# Mutations in an antibody Fv directed at a Tad2 family protein

The target is a Thoeris anti-defense Tad2 family protein from uncultured Oscillibacter sp.

Target sequence: MYIHEAVALAVKTGGYMTRPFFAEALHIEPTNLPERCILHAKGKAPCPRWQPGAEDLTADDWMVTKEEWT

Starting Fv, numbered sequentially along each chain: VH: EVQLLESGGGLVRPGGSLRLSCAASEFTIIDYMMVWVRQAPGKGLEWVSAIYGEEDHTYYADSVKSRFTISRDNSKNTLYLQMNSLRAEDTAVYYCARYSTGSKEPRMLWGRGTLVTVSS VL: QSVLTQPPSVSAAPGQKVAVSCSGSSSDIDILPISWYQQLPGTAPKLLIYDNDERPSGIPDRFSGSKSGTSATLGITGLQTGDEADYYCGTASPKLQQLVFGGGTRLTVL

The predicted pose of the binder on its target:
């Protein structure tokens, strides 16, 4: 799905958005909080204000997962 | 036993074409990122291509872009690599691999490889 | 240029221990999970370590992985002549939208 569809679905379901080459390392939590889109990496503190590249913004391989790391 | 078996390697002249196949057993290839990785004689591992998801999203290394096409037939549980406009530098053993994007599975299962030789 | 840099070779005697390093050319390696692969002579690669330090079923605990900053390390203890192989580190790169591998390290057991 395109990024705007992934954002909408992630917000609706309380999930994360990711891409196939992100999926084992990076999950993105879209929010309207001051932190904006929050980057989650396994074993790391969440990082606010994830910075997408132009290729990320135009990609159609976005997906949504509810998988959380332990 | 979960296995990947590549076929279709051989000798081909520069500018020629070849199609590799990879038959998967005891798992369903649509559920994974399927990849091709190659290894030139005496050299390291080089990622070539990947295919993922029900919409068949495809990805290519810059060195093979526009010349190689990854595809799969889910009814036959088989991955393919169509190689066109072959060059001497494409000479390698080509490995099929299953790449897991889930948190609970080993990240990589390798096939046995098939040799492609591009020579005049 | 490899994104992941490994020494070309390492060696140690049977029964000893060895470490194989894998260094990233950027700070992104700190957050990326690193895998390690063993390639015995004339064979396909085999997964040894995934997610920096996890062993798949069937891999003995004398193989270990760790990561600190931009460097990952494969540790092998109790070296055996059968451990003589090429070892590769690898990861999925979100930035490059591809899998990346180190250049490989040849382990010789003398």

All structures and outcomes here are model predictions, and experiments might show otherwise.

## Light-chain I31F/P33L

With light-chain I31F/P33L, predicted binding is improved. In CDR-L1, Phe31 lies against target Ala41 and Lys44 as isoleucine did, while Leu33 keeps target Ala25 and exchanges Glu24 for Lys42. Added nonpolar surface may outweigh the loss of the heavy chain's hydrogen bond and salt bridge to target Glu24, though neither mutation can be credited alone. Both enter the working design.

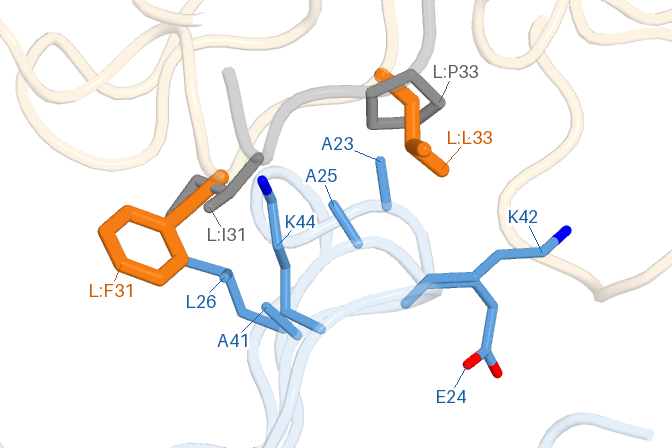
Light-chain I31F/P33L, with old side chains in gray, new ones in orange, and target residues including Ala25, Ala41, Lys42 and Lys44 in blue. These views use one predicted model apiece and draw its polar contacts as dashes; the text follows the consensus of the predictions, so the two can differ.

## Light-chain Q98Y

Light-chain Q98Y ranks far lower and is discarded. Either side chain at this CDR-L3 position only grazes target Phe21. Neighbouring light-chain Gln97 stops packing against target Arg19, but that hardly explains so large a drop.

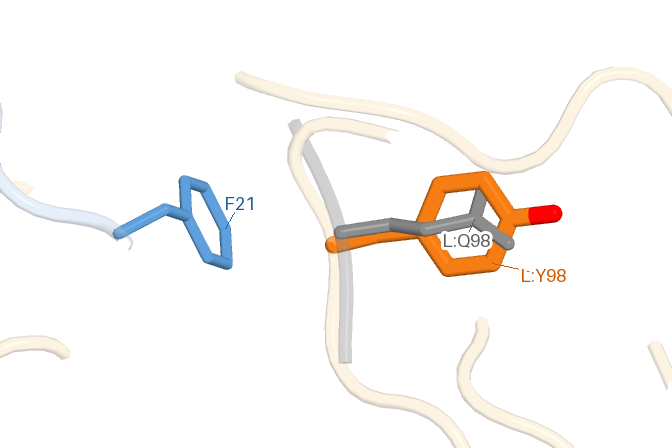
Light-chain Q98Y beside target Phe21.

## Heavy-chain K104H

Heavy-chain K104H leaves predicted binding essentially unchanged. The CDR-H3 lysine only brushes target Thr70 and histidine finds no stable partner, so there seems little to lose. Lysine stays.

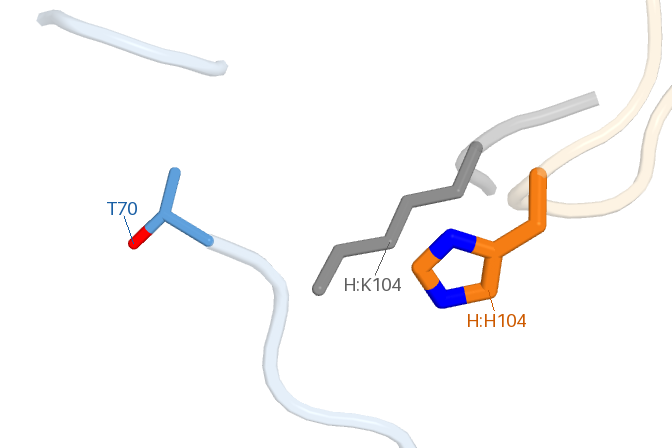
Heavy-chain K104H with target Thr70.

## Heavy-chain H57K/Y59S

The predicted effect of heavy-chain H57K/Y59S is negative. In CDR-H2, Lys57 forms a salt bridge to target Asp60 in place of histidine's packing against Asp60 and Asp61. Heavy-chain Ser59 gives up tyrosine's hydrogen bond to target Asp61 and most of its contact with Phe21. Losing the tyrosine may cost more than the charge pair returns, but the effects are not separated. Neither is kept.

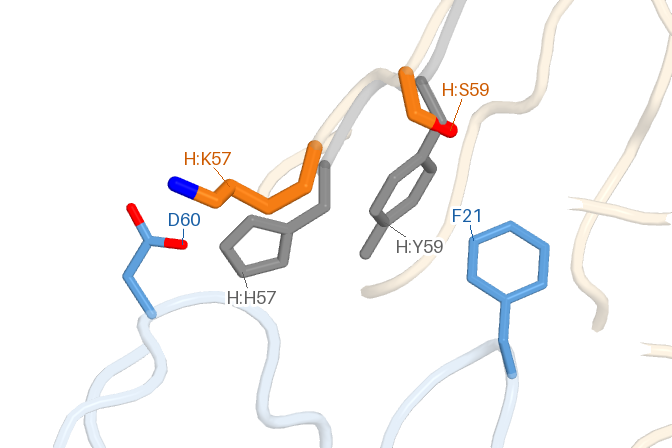
Heavy-chain H57K/Y59S near target Phe21 and Asp60, with the old binder laid onto the new pose.

## Light-chain S93L

Light-chain S93L ranks about level with the working design and is not retained. This CDR-L3 position remains at the fringe of target Phe21. Changes elsewhere may cancel: light-chain Gln97 gains a hydrogen bond to target Glu55, for example, while heavy-chain Ser103 loses one to target Glu67.

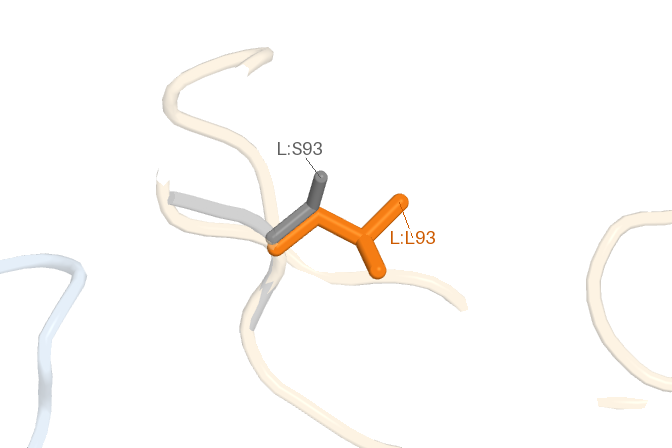
Light-chain S93L, with no target residue near enough to draw.

## Heavy-chain A50Y and light-chain F31V

Combining heavy-chain A50Y with light-chain F31V is expected to reduce affinity sharply. Beforehand, Ala50 in CDR-H2 just reaches target Phe21, and light-chain Phe31 rests against target Ala41 and Lys44. The variant cannot be placed reliably, so crowding by tyrosine and lost packing with valine are only conjectures. Both are discarded.

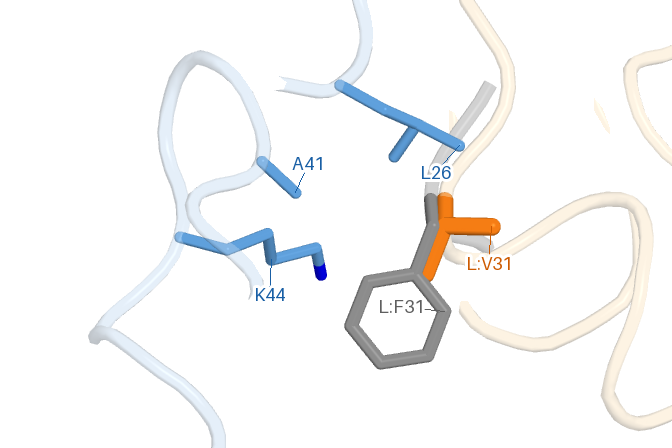
Light-chain F31V laid onto the earlier design's pose, near target Leu26, Ala41 and Lys44.

## Light-chain Q97N

The modelled interaction gets stronger with light-chain Q97N. The shorter CDR-L3 amide keeps its contact with target Phe21 but no longer hydrogen-bonds to or packs against Arg19. Meanwhile, heavy-chain Tyr99 regains its hydrogen bond and packing with target Glu24, and heavy-chain Thr101 bonds to that residue backbone to backbone. The benefit may therefore be indirect, through a better seating of CDR-H3. The mutation is carried forward.

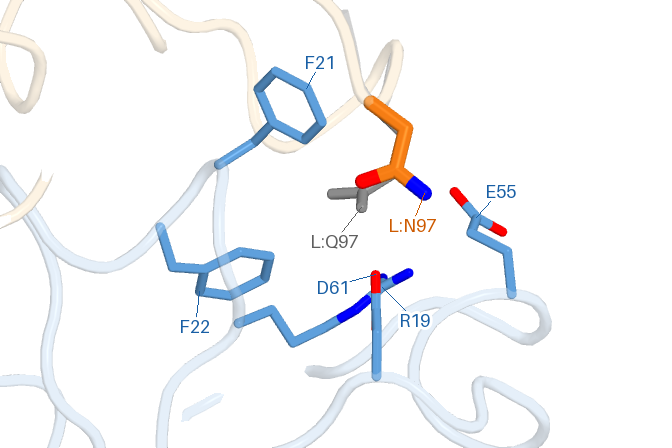
Light-chain Q97N among target Arg19, Phe21, Phe22, Glu55 and Asp61.

## Heavy-chain Y52V

The predicted effect of heavy-chain Y52V is roughly neutral. Valine in CDR-H2 preserves contact with target Pro20 but loses Met63, while heavy-chain Ser103 gains packing against target Glu67. The aromatic ring appears dispensable, although the working design keeps it.

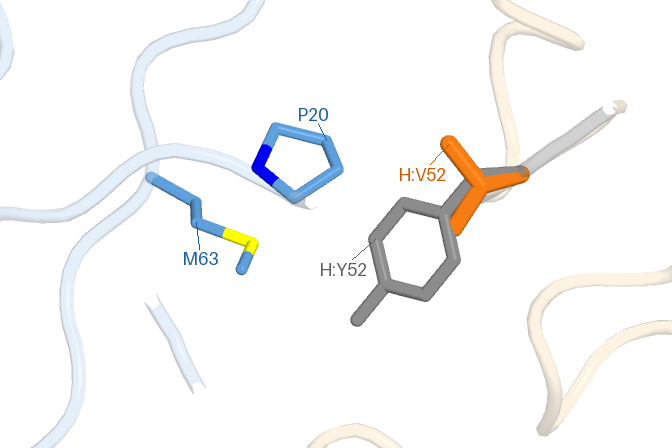
Heavy-chain Y52V with target Pro20 and Met63.

## Heavy-chain Y59I/R107E

Predicted binding is greatly reduced by heavy-chain Y59I/R107E. In the working design, heavy-chain Tyr59 touches target Phe21 and hydrogen-bonds to Asp61, while Arg107 in CDR-H3 lies against target Glu24, near Lys42. No trustworthy pose emerges for the variant, which is dropped. Isoleucine cannot supply the hydrogen bond, and glutamate might repel target Glu24 despite complementing Lys42, so either could be responsible.

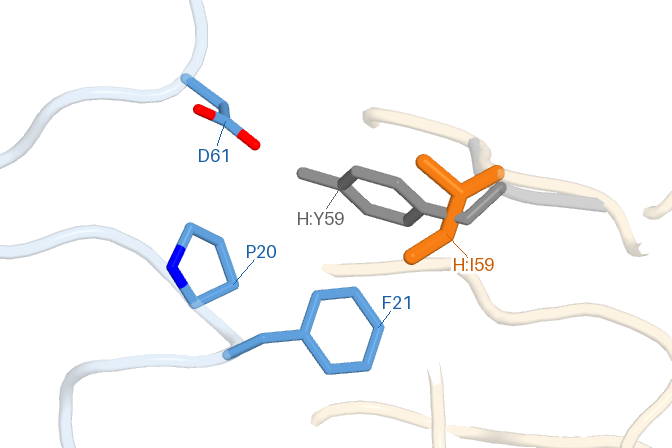
Heavy-chain Y59I laid onto the earlier design's pose, near target Pro20, Phe21 and Asp61.

## Light-chain L33Y

Light-chain L33Y makes the modelled interaction weaker. Leucine by now contacts target Glu24, Ala25 and Lys42. Tyrosine loses Ala25, and heavy-chain Tyr99 loses its hold on target Glu24. The bulkier ring probably fits poorly where the two chains meet the target, and leucine stays.

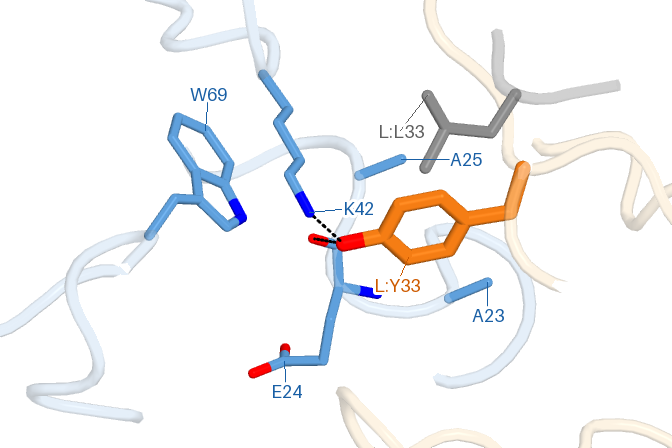
Light-chain L33Y with target Glu24, Ala25, Lys42 and Trp69.

## Light-chain D30G

Light-chain D30G is expected to leave affinity much the same. Glycine removes the CDR-L1 salt bridge to target Lys44, and heavy-chain His57 loses a hydrogen bond to the backbone of target Asp60. The bridge seems to contribute little, as is common when water competes for charged groups. Aspartate is retained.

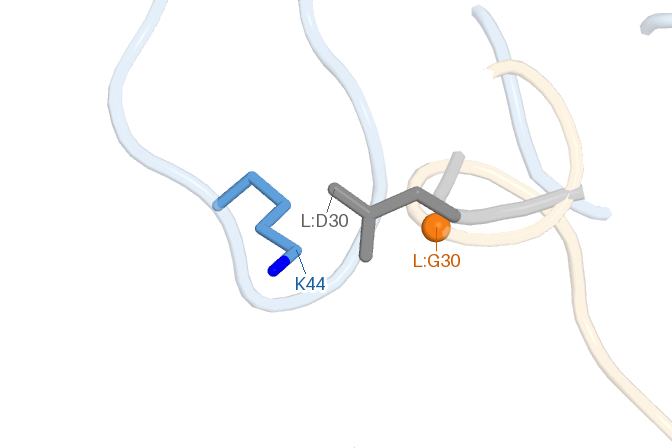
Light-chain D30G beside target Lys44.

## Light-chain F31W

With light-chain F31W, the ranking scarcely moves. Both rings cover target Ala41 and Lys44, and tryptophan reaches target Leu39 instead of Cys47. A larger ring apparently trades contacts without net benefit, so phenylalanine remains.

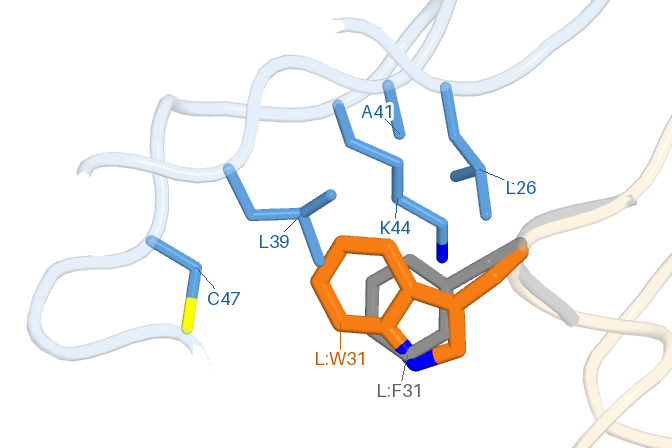
Light-chain F31W among target Leu39, Ala41, Lys44 and Cys47.

## Heavy-chain Y99F and light-chain L99V

The trial pairing heavy-chain Y99F with light-chain L99V ranks lower. Lacking the hydroxyl, the CDR-H3 ring loses its hydrogen bond and moves its contact from target Glu24 to Ala23. Heavy-chain Thr101 and light-chain Leu33 also disengage from target Glu24. In CDR-L3, valine hardly reaches target Phe21, against which leucine rested. Either loss could matter, and neither mutation is kept.

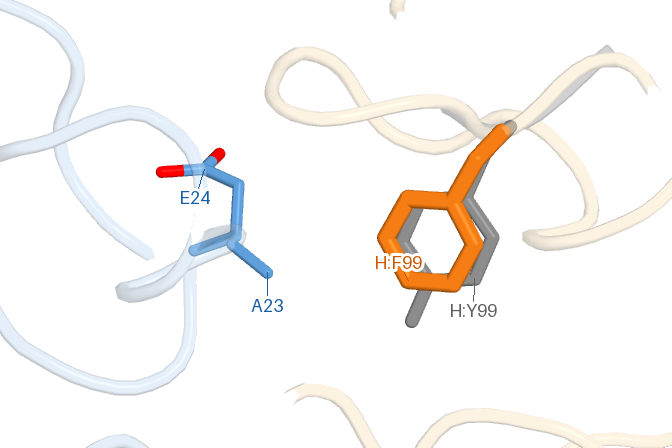
Heavy-chain Y99F with target Ala23 and Glu24.

## Heavy-chain T101L

Heavy-chain T101L is expected to enhance affinity. The CDR-H3 backbone hydrogen bond to target Glu24 gives way to leucine packing against target Pro20 and Ala23, and light-chain Ala92 gains contact with target Glu24. Covering these small nonpolar residues plausibly more than repays the lost bond. Leucine joins the working design.

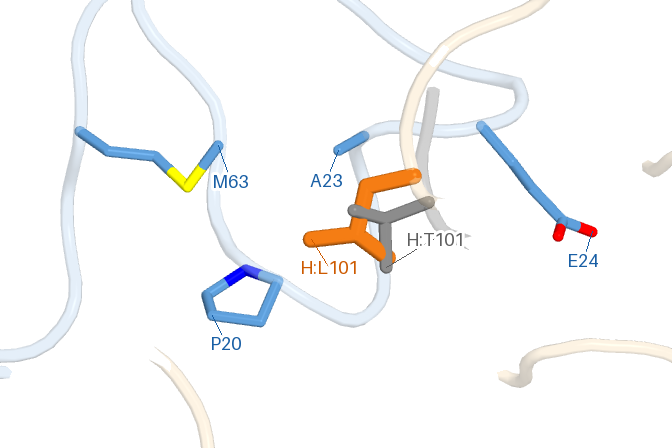
Heavy-chain T101L among target Pro20, Ala23, Glu24 and Met63.

## Light-chain D51T

Light-chain D51T has a negative predicted effect. Threonine in CDR-L2 still touches target Lys42 but cannot form aspartate's salt bridge. Despite some new contacts elsewhere, heavy-chain Tyr99 releases target Glu24, and heavy-chain Ser103 loses its backbone hydrogen bond to target Glu67. This charge pair may help align the wider interface, and aspartate stays.

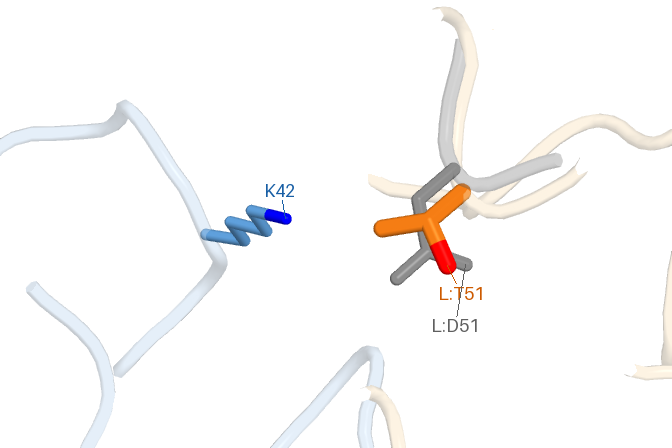
Light-chain D51T beside target Lys42.

## Light-chain D30E/P94M

Predicted binding is reduced with light-chain D30E/P94M. Glutamate preserves the salt bridge to target Lys44, while methionine in CDR-L3 keeps target Phe22 and Leu26 but loses Phe21. Light-chain Phe31 also parts from target Ala41. Proline's rigidity may help shape the loop, though the longer acid could share responsibility. Neither is adopted.

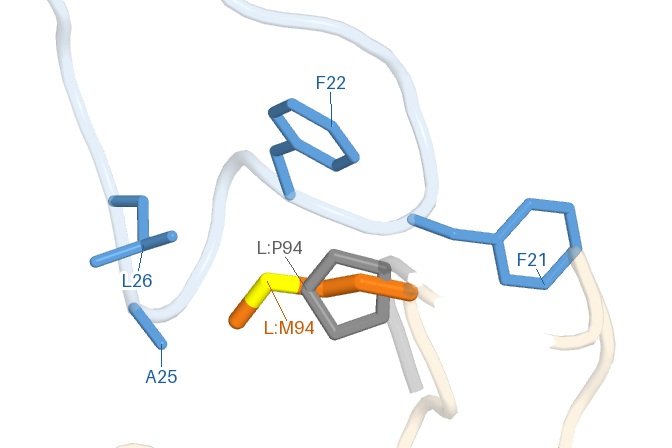
Light-chain P94M with target Phe21, Phe22, Ala25 and Leu26.

## The resulting design and what the target favors

The best design carries light-chain I31F/P33L/Q97N and heavy-chain T101L. It ranks far higher than the start, and its interface is predicted with confidence.

Final sequence: VH: EVQLLESGGGLVRPGGSLRLSCAASEFTIIDYMMVWVRQAPGKGLEWVSAIYGEEDHTYYADSVKSRFTISRDNSKNTLYLQMNSLRAEDTAVYYCARYSLGSKEPRMLWGRGTLVTVSS VL: QSVLTQPPSVSAAPGQKVAVSCSGSSSDIDFLLISWYQQLPGTAPKLLIYDNDERPSGIPDRFSGSKSGTSATLGITGLQTGDEADYYCGTASPKLNQLVFGGGTRLTVL

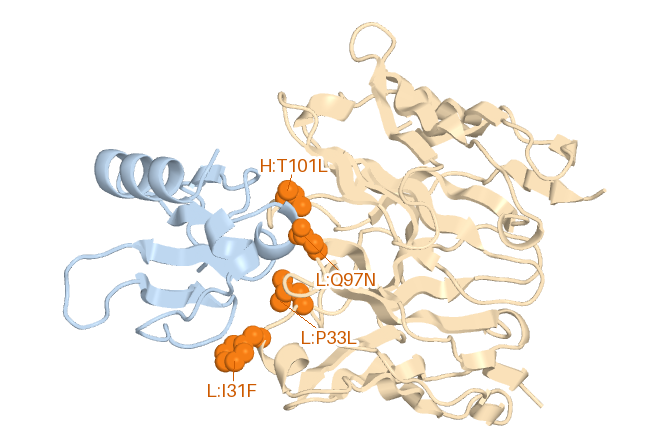
The final complex, with the target pale blue, the binder pale orange and side chains that differ from the start as orange spheres.

The predictions favor close, largely nonpolar coverage of target Pro20 to Leu26. Heavy-chain Met33 and Tyr59 and light-chain Pro94, Asn97 and Leu99 surround target Phe21, with the shorter amide preferred at light-chain 97. Leucine at heavy-chain 101 covers target Pro20 and Ala23. In CDR-L1, an aromatic residue at 31 together with leucine at 33 suits the surface around target Ala25, Ala41 and Lys42.

The favored polar pairings are light-chain Asp51 with target Lys42 and, on less direct evidence, heavy-chain Tyr59 and Tyr99 with target Asp61 and Glu24 respectively. Light-chain 30 and 93 and heavy-chain 52 and 104 tolerate the single mutations tried, without gain.

The predictions disfavor tyrosine at light-chain 33 or 98 and threonine in place of the acid at light-chain 51. Paired mutations that remove either hydrogen-bonding tyrosine or alter the packing around target Phe21 also rank lower, even when they add or preserve a salt bridge.